Antibody changes against a bacterial pyrophosphatase

Target, a bacterial pyrophosphatase: MTKQTLQDALIDIKLSWHIAKDRHPRKFSSPHEGYAVLLEEVDELWDEVKKKTFDKEAARKEAVQIGAIVIRFITELC

Starting antibody Fv, with heavy (H:) and light (L:) chains each numbered sequentially: VH: QVQLQESGAEVMKPGASVKISCKATGYTFTDYNIEWMKQRPGGGLEYIGEINIDSGRTYYNEKFKGKATFTADTSSNTAYMQLSSLTSEDSAVYYCARLGGATYYWGQGTTLTVSS VL: DIELTQSPATLSVTPGDSVSLSCRASQSIRIGLHWYQQKSHEPPRLLIKYANQLMSGIPSRFSGSGSGTDFTLSINSVETEDFGMYFCGQLVGLPPTFGGGTKLEIK

Computed backbone of the complex, before any changes:
């Protein structure tokens, strides 16, 4: 199976960021809020990593959401 | 409500420069980038680039580097695009736009005609 | 760049006809495809976001389908107000790109 893996990841992250902006148009109110939201999503990814059976699609979803939050941190706070 | 008001139609000669303005009302100007688009008659939109109003950072589509220059004046809530070294290929309608999630808020468009 | 190819270029129809407009992306954009309507001398109007989500205030005769690379805008029973240009756009690649458009005109 051939994939444009870098392009696919960037598209998934960018799409997730757009969808999040539609749902939550409010910017992060502080760097502390941005960090806490990011940490929560990192914990969600860790929950997938800890499982006895690694679900690649579930982990991809969590990792993509982490990427979208990083974009929010950069664009809203920096 | 969000509104973007562009400057009026321009008729220019080849080799000249033009500056199109985009005045924003109805929202906090520094909270959103202003994007610029080109549309030739009967054709689709082309993304020229965007400016972060808060930071002043710009991004240009590679196709338009050296052609377009973006600036903004936060005291007047106005963004600008300058097009240089005009040719007939620059004849088009130019839009400024502000993106919110998936929704663009468009200016009314500025028609540029470049003719000798 | 992610190219969006629309077909047909022109659809000539009578009010009451049902039509489908096609948009094909040069690579997968998942559901990241949006549909716009543009009337003469007006800016574009967003009809459908994320392939199939109808915007508030848009008549239910409009619908969208597809994902990945192949997308369709359907208009069930075209009305006189529907004539104009339709184009697709994607905002997930850099640069964002738009299709060349389909002109829906009265026969």
């Amino acid at each position: 199976m051939t994939k444009q893996t870098l392009q696919d990841a960037l598209i998934d992250i960018k799409l997730s960021w757009h969808i999040a902006k539609d749902r939550h148009p409010r910017k992060f109110s502080s760097p502390h809020e941005g960090y806490a939201v990011l940490l929560e999503e990192v914990d969600e990814l860790w929950d997938e990593v800890k499982k006895k059976t690694f679900d690649k699609e579930a982990a991809r979803k969590e990792a993509v959401q982490i990427g979208a939050i990083v974009i929010r941190f950069i664009t809203e706070l920096c | 409500q969000v509104q973007l008001q562009e400057s009026g139609a321009e008729v220019m000669k080849p080799g000249a420069s033009v500056k199109i303005s985009c005045k924003a009302t109805g929202y906090t100007f520094t909270d959103y980038n202003i994007e610029w688009m080109k549309q030739r008659p009967g054709g689709g939109l082309e993304y020229i680039g965007e400016i972060n109003i808060d930071s002043g950072r710009t991004y240009y589509n590679e196709k338009f580097k050296g052609k377009a220059t973006f600036t903004a004046d936060t005291s007047s809530n106005t963004a600008y695009m300058q097009l240089s070294s005009l040719t007939s290929e620059d004849s088009a309608v130019y839009y400024c736009a502000r993106l919110g999630g998936a929704t663009y808020y468009w200016g009314q468009g500025t028609t540029l005609t470049v003719s000798s | 760049d992610i190219e969006l190819t629309q077909s047909p270029a022109t659809l000539s129809v009578t009010p009451g006809d049902s039509v489908s407009l096609s948009c094909r992306a040069s690579q997968s954009i998942r559901i990241g495809l949006h549909w716009y309507q543009q009337k003469s001398h007006e800016p574009p109007r967003l009809l459908i976001k994320y392939a199939n989500q109808l915007m508030s205030g848009i008549p239910s005769r409009f619908s969208g389908s597809g994902s990945g690379t192949d997308f369709t805008l359907s208009i069930n029973s075209v009305e006189t107000e529907d004539f104009g240009m339709y184009f697709c756009g994607q905002l997930v690649g850099l640069p964002p790109t738009f299709g060349g458009g389909t002109k829906l005109e009265i026969k």

All structures and binding effects described here are computed, and none has been measured.

Round 1. What do H:p.Asp31Val, L:p.Arg30Tyr and L:p.Leu91Tyr do together? Prediction: They greatly diminish binding relative to the starting design, our first reference, and no reliable pose emerges. In the reference, H:Asp31 forms a salt bridge with Lys27 (unprefixed residues are the target's), L:Arg30 pairs with Asp12 and lies against Leu15, and L:Leu91 rests on His18. Removing those charges may be costly, but the changes cannot be judged separately.

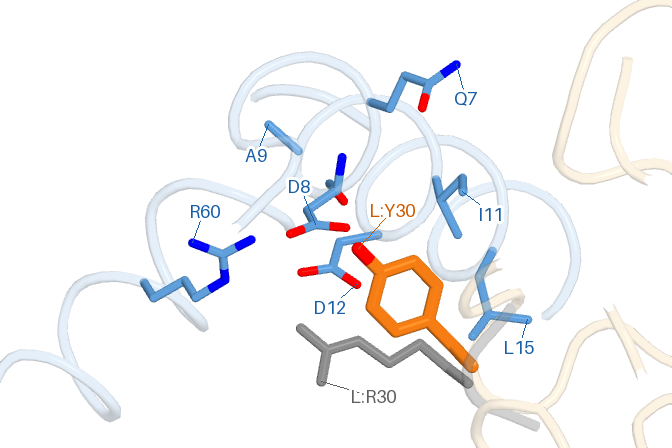
L:p.Arg30Tyr is laid onto the earlier pose near Asp12, Leu15 and Arg60, with the old side chain gray, the new one orange and target residues blue. In every panel, a dashed line is a polar contact in that particular model; the discussion ignores those that don't recur across predictions.

Round 2. How does L:p.Ile29Arg in CDR-L1 fare? Prediction: It underperforms badly in silico, with no dependable pose. L:Ile29 only grazes Ile11 and Leu15, too little to explain the loss. This position often points inward to support the loop, a role a charged arginine would probably fill poorly.

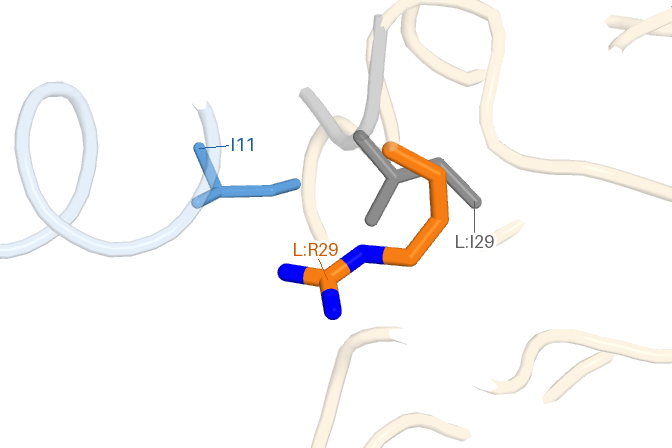
L:p.Ile29Arg is shown with target Ile11.

Round 3. What follows from H:p.Asp31Asn, H:p.Gly100Leu and L:p.Tyr50Ile? Prediction: Binding is predicted to diminish sharply, and the complex cannot be placed with confidence. L:Tyr50 ordinarily lies across Leu15, His18, Ile19 and Asp22, hydrogen bonding to Asp22 and the His18 backbone. Isoleucine lacks its ring and hydroxyl, while H:Asn31 lacks the charge that pairs with Lys27. H:Gly100 only skims Asp22. No single cause is isolated.

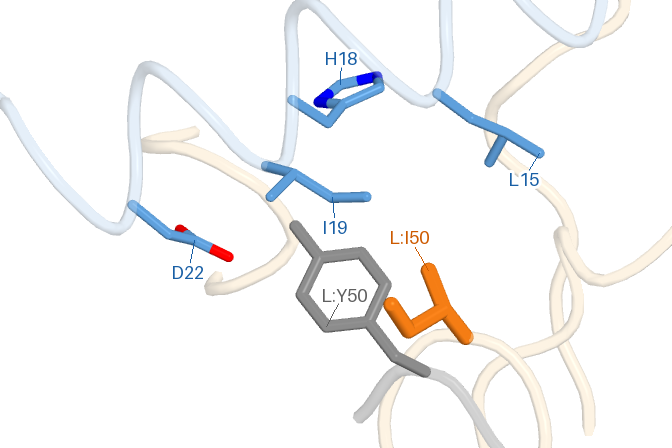
L:p.Tyr50Ile is shown with target Leu15, His18, Ile19 and Asp22.

Round 4. Does L:p.Asn52Ser in CDR-L2 matter? Prediction: It performs about level with the reference in silico and is not kept. Neither small polar side chain makes lasting contact with the target, which plausibly explains the indifference.

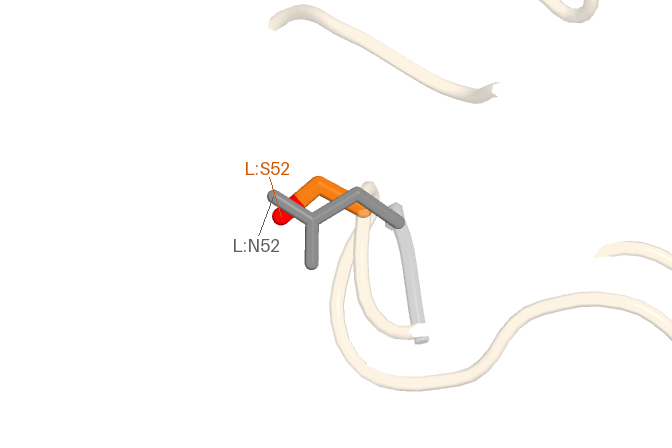
L:p.Asn52Ser is shown, with no target residue close enough to draw.

Round 5. What about H:p.Asp31Gly, L:p.Arg30Pro and L:p.Val92Lys? Prediction: The trio greatly diminishes modelled binding and yields no trustworthy pose. It removes the charges that pair with Lys27 and Asp12, and proline may also distort CDR-L1. L:Val92 sits against Ile11, Lys14 and Leu15, so lysine would bring positive charge to a greasy patch beside another lysine. Any of these could contribute.

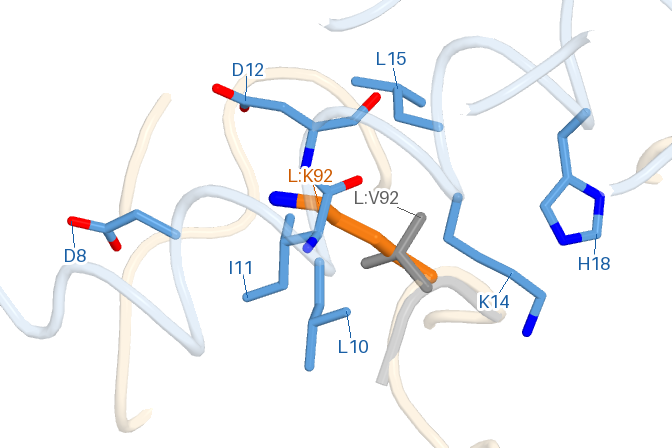
L:p.Val92Lys is laid onto the earlier pose near target Ile11, Lys14 and Leu15.

Round 6. What is the effect of L:p.Gly93Phe in CDR-L3? Prediction: The variant falls far below the reference in silico, without a credible pose. L:Gly93 just brushes Lys14. An aromatic ring may not fit there, or the loop may need a backbone shape that glycine adopts more easily.

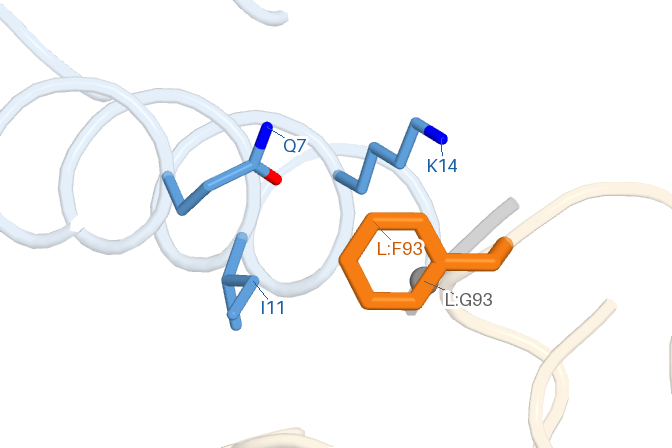
L:p.Gly93Phe is shown with target Gln7, Ile11 and Lys14.

Round 7. And L:p.Gly32Phe in CDR-L1? Prediction: It is predicted to diminish binding severely, leaving the pose uncertain. L:Gly32 makes only glancing contact with Leu15. Although phenylalanine suits leucine chemically, there is probably too little room between the loop and the target helix.

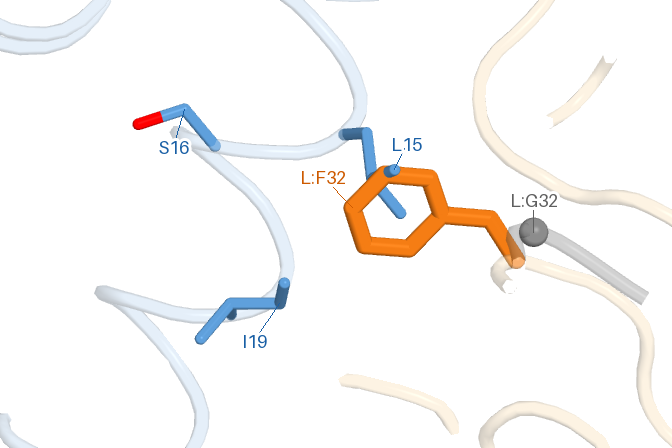
L:p.Gly32Phe is laid onto the earlier pose near target Leu15, Ser16 and Ile19.

Round 8. How does H:p.Gly101Tyr in CDR-H3 compare? Prediction: It underperforms heavily in silico, and no convincing pose is found. The backbone of H:Gly101 hydrogen bonds to His18. That close approach to the helix likely leaves little space for a side chain.

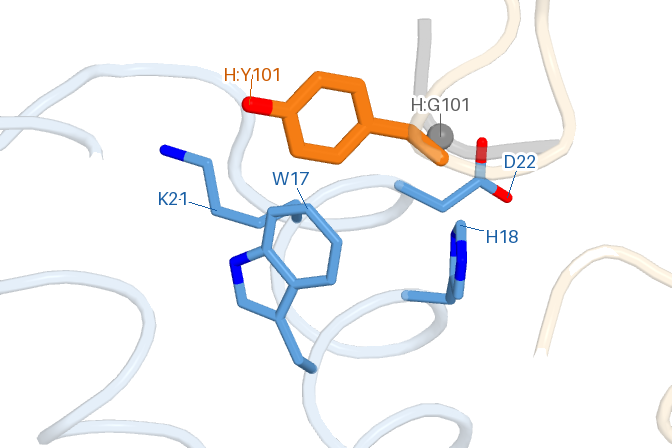
H:p.Gly101Tyr is shown with target Trp17, His18, Lys21 and Asp22.

Round 9. What does H:p.Ala102Ser in CDR-H3 do? Prediction: It is predicted to boost binding and becomes the reference. H:Ala102 hydrogen bonds to Asp22 through its backbone alone. Serine keeps that bond and adds one from its side chain. A small hydroxyl donor suits a carboxylate, the likely source of the gain.

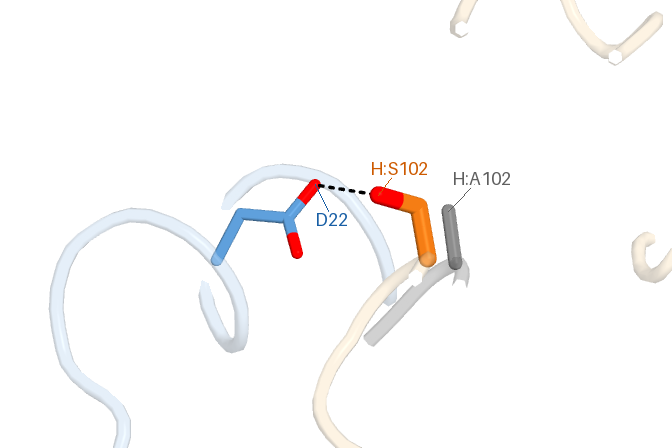
H:p.Ala102Ser is shown with target Asp22.

Round 10. What happens with H:p.Ser102Asp? Prediction: Modelled binding diminishes steeply, with no reliable pose, so serine stays. Where the serine hydroxyl bonds to Asp22, aspartate would set one negative charge against another, and repulsion is the probable explanation.

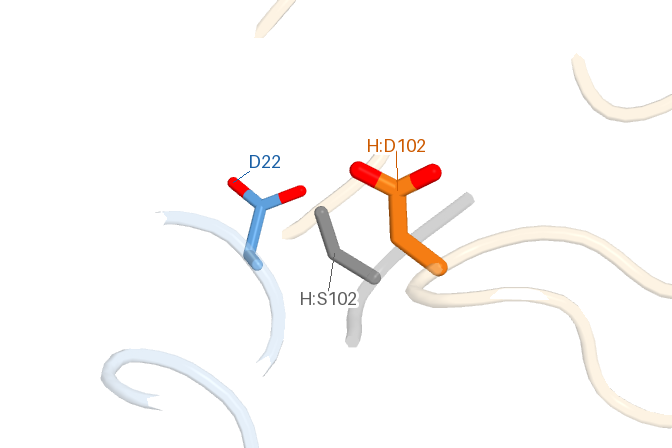
H:p.Ser102Asp is shown with target Asp22.

Round 11. How does L:p.Gln27Tyr in CDR-L1 fare? Prediction: It outperforms the reference by a wide margin in silico and is carried forward. L:Gln27 scarcely reaches Gln7, whereas tyrosine lies against Gln7, Asp8 and Ile11 and hydrogen bonds to Thr5 and Asp8. L:Arg30 also gains a salt bridge with Asp8. A broad ring with a polar tip seems well matched to this partly greasy, partly polar end of the helix.

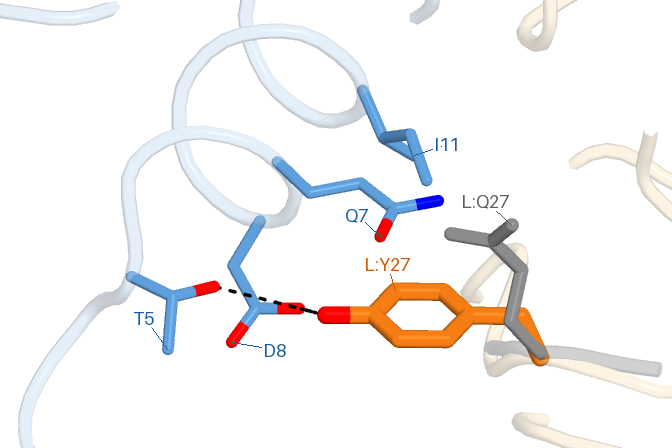
L:p.Gln27Tyr is shown with target Thr5, Gln7, Asp8 and Ile11.

Round 12. What comes of L:p.Ser28Arg next door? Prediction: Computed binding is essentially unchanged, and the reference stands. Serine has only fleeting contact with Ile11, while arginine forms a salt bridge with Asp8. However, L:Arg30 loses its own bridge to Asp8 and L:Ile31 leaves Leu15. The new contact appears to replace old ones rather than add to them.

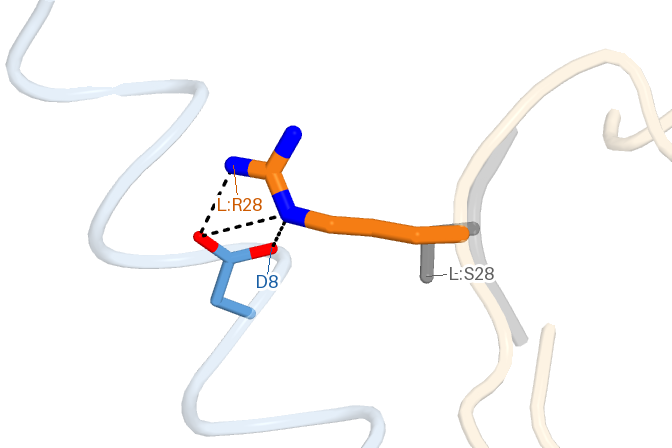
L:p.Ser28Arg is shown with target Asp8.

Round 13. What does L:p.Val92Tyr in CDR-L3 bring? Prediction: It is predicted to diminish binding greatly. Tyrosine keeps valine's contacts with Lys14 and Leu15 but trades Ile11 for His18. H:Leu99 now meets His18, yet L:Tyr50 no longer presses against it, L:Leu91 loses its backbone hydrogen bond to it, and L:Ile31 leaves Leu15. The larger side chain seems to unseat its neighbors.

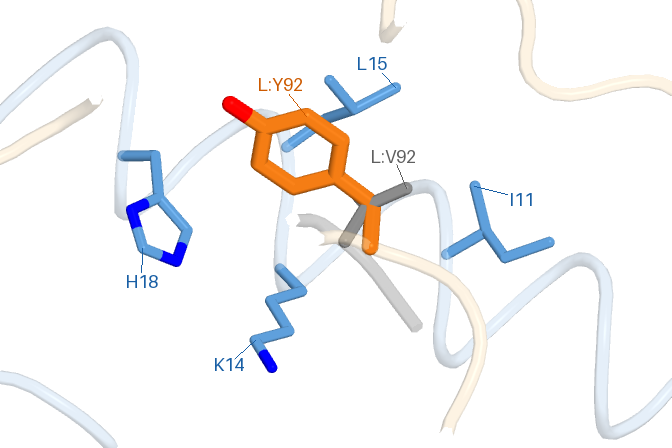
L:p.Val92Tyr is shown with target Ile11, Lys14, Leu15 and His18.

Round 14. How do H:p.Tyr32Asp, L:p.Tyr27Met and L:p.Leu91Ile perform together? Prediction: They underperform in silico and are dropped. H:Asp32 forms a salt bridge with Lys21, where tyrosine merely grazed Pro25. L:Ile91 preserves leucine's contacts with Lys14 and His18, and L:Arg30 gains contact with Ile11. But L:Met27 touches only Gln7, giving up tyrosine's hydrogen bonds and its contact with Asp8 and Ile11. That is a plausible cause, though not an isolated one.

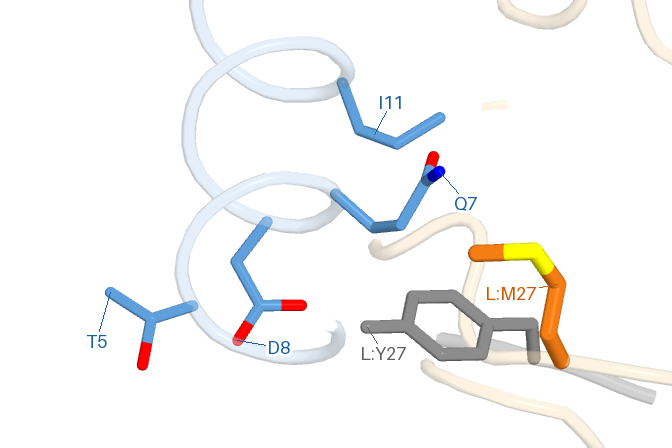
L:p.Tyr27Met is shown with target Thr5, Gln7, Asp8 and Ile11.

Round 15. Does L:p.Pro95Leu in CDR-L3 make a difference? Prediction: It roughly matches the reference in silico and is not adopted. Neither residue steadily touches the target, but nearby contacts shift. The backbone hydrogen bond to Lys14 passes from L:Leu91 to L:Gly93, L:Val92 lets go of Lys14, and L:Ile31 leaves Leu15, apparently at little net cost.

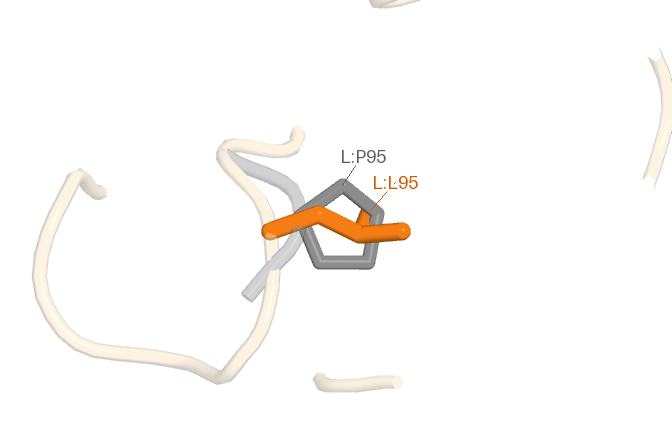
L:p.Pro95Leu is shown, with no target residue close enough to draw.

Round 16. What if H:p.Gly100Leu and H:p.Thr103Arg accompany L:p.Pro95Leu? Prediction: The combination is predicted to boost binding, and all three changes enter the reference. H:Leu100 settles against Lys21 and Pro25, whose hydrocarbon portions suit leucine, where glycine only skimmed Asp22. H:Arg103 has no persistent target contact, threonine having just brushed Asp22, and the light chain shifts as in round 15. Since L:Leu95 alone is neutral, the heavy-chain pair probably helps, though their shares are unresolved. H:Leu100 also appears in round 3, suggesting that the loss there comes from its companions.

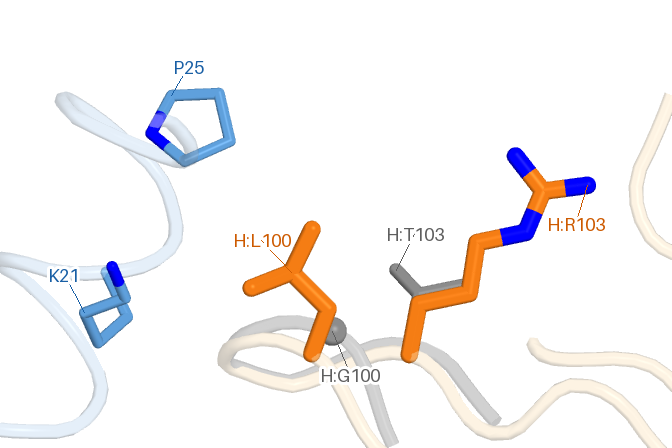
H:p.Gly100Leu and H:p.Thr103Arg are shown with target Lys21 and Pro25.

Round 17. What is the effect of H:p.Gly101Ala? Prediction: It diminishes modelled binding, so glycine remains. Alanine keeps the backbone hydrogen bond to His18 and adds contact with Lys21 and Asp22. Meanwhile H:Leu100 loses Lys21, H:Asp31 loses its salt bridge with Lys27, and L:Tyr50 loses a hydrogen bond to the Ile19 backbone. Even a methyl group seems to disturb the fit, consistent with the larger penalty for tyrosine.

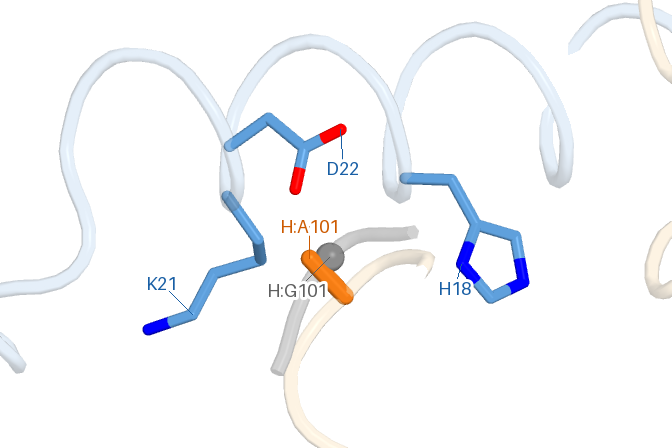
H:p.Gly101Ala is shown with target His18, Lys21 and Asp22.

Round 18. What results from H:p.Gly101Asn, H:p.Ser102Gly and L:p.Tyr27Gln? Prediction: They underperform markedly in silico and are not kept. H:Asn101 touches Asp22 but loses the bond to His18, H:Gly102 holds Asp22 by its backbone only, and L:Gln27 offers just a hydrogen bond to Gln7 in place of tyrosine's broad contact. L:Ile31 regains Leu15 and L:Leu91 its bond to Lys14, but the H:Asp31–Lys27, H:Leu100–Lys21 and L:Arg30–Asp8 contacts vanish. Earlier rounds suggest that each change could contribute.

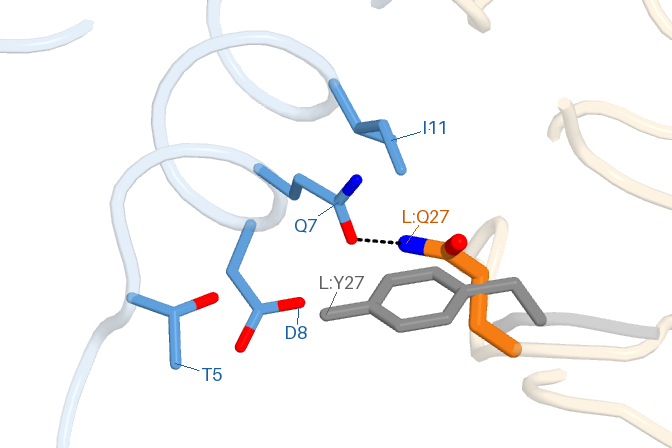
L:p.Tyr27Gln is shown with target Thr5, Gln7, Asp8 and Ile11.

The best design overall comes from round 16 and carries H:p.Gly100Leu, H:p.Ala102Ser, H:p.Thr103Arg, L:p.Gln27Tyr and L:p.Pro95Leu. It far outperforms the start in silico, with a confidently predicted interface.

Final sequence: VH: QVQLQESGAEVMKPGASVKISCKATGYTFTDYNIEWMKQRPGGGLEYIGEINIDSGRTYYNEKFKGKATFTADTSSNTAYMQLSSLTSEDSAVYYCARLLGSRYYWGQGTTLTVSS VL: DIELTQSPATLSVTPGDSVSLSCRASYSIRIGLHWYQQKSHEPPRLLIKYANQLMSGIPSRFSGSGSGTDFTLSINSVETEDFGMYFCGQLVGLLPTFGGGTKLEIK

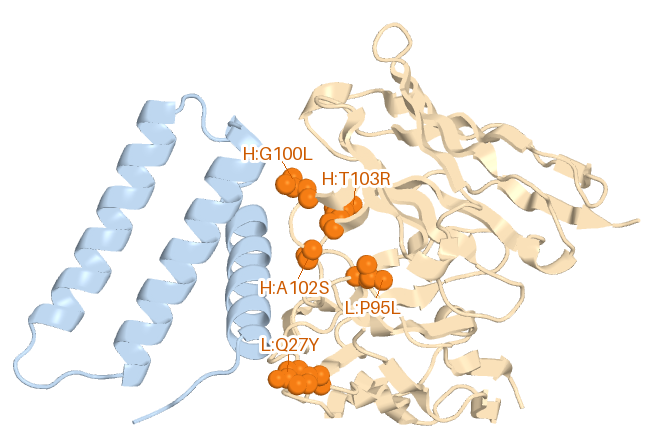
The final complex is shown with the target pale blue, the binder pale orange and side chains that differ from the start as orange spheres.

What does this target want from a binder? The predictions favor close coverage of the helix face from Gln7 to Asp22 and the loop beyond. Single changes support a hydroxyl-bearing ring at L:27 for Gln7, Asp8 and Ile11, a small hydrogen bond donor at H:102 for Asp22, and a compact nonpolar residue at L:92 for Ile11 and Leu15. Leucine at H:100, against Lys21 and Pro25, is favored as part of a combination.

Other positions carry the modelled interface without having been tested alone. L:Tyr50 spans Leu15 to Asp22, L:Leu91 rests on His18, and complementary charges link L:Arg30 to Asp8 and Asp12, L:Lys49 to Asp22, and H:Asp31 to Lys27.

The predictions favor keeping glycine at H:101, L:32 and L:93, although only phenylalanine is tried at the latter two. They argue against negative charge facing Asp22, arginine at L:29, bulk at L:92, and new contacts that come at the expense of existing ones.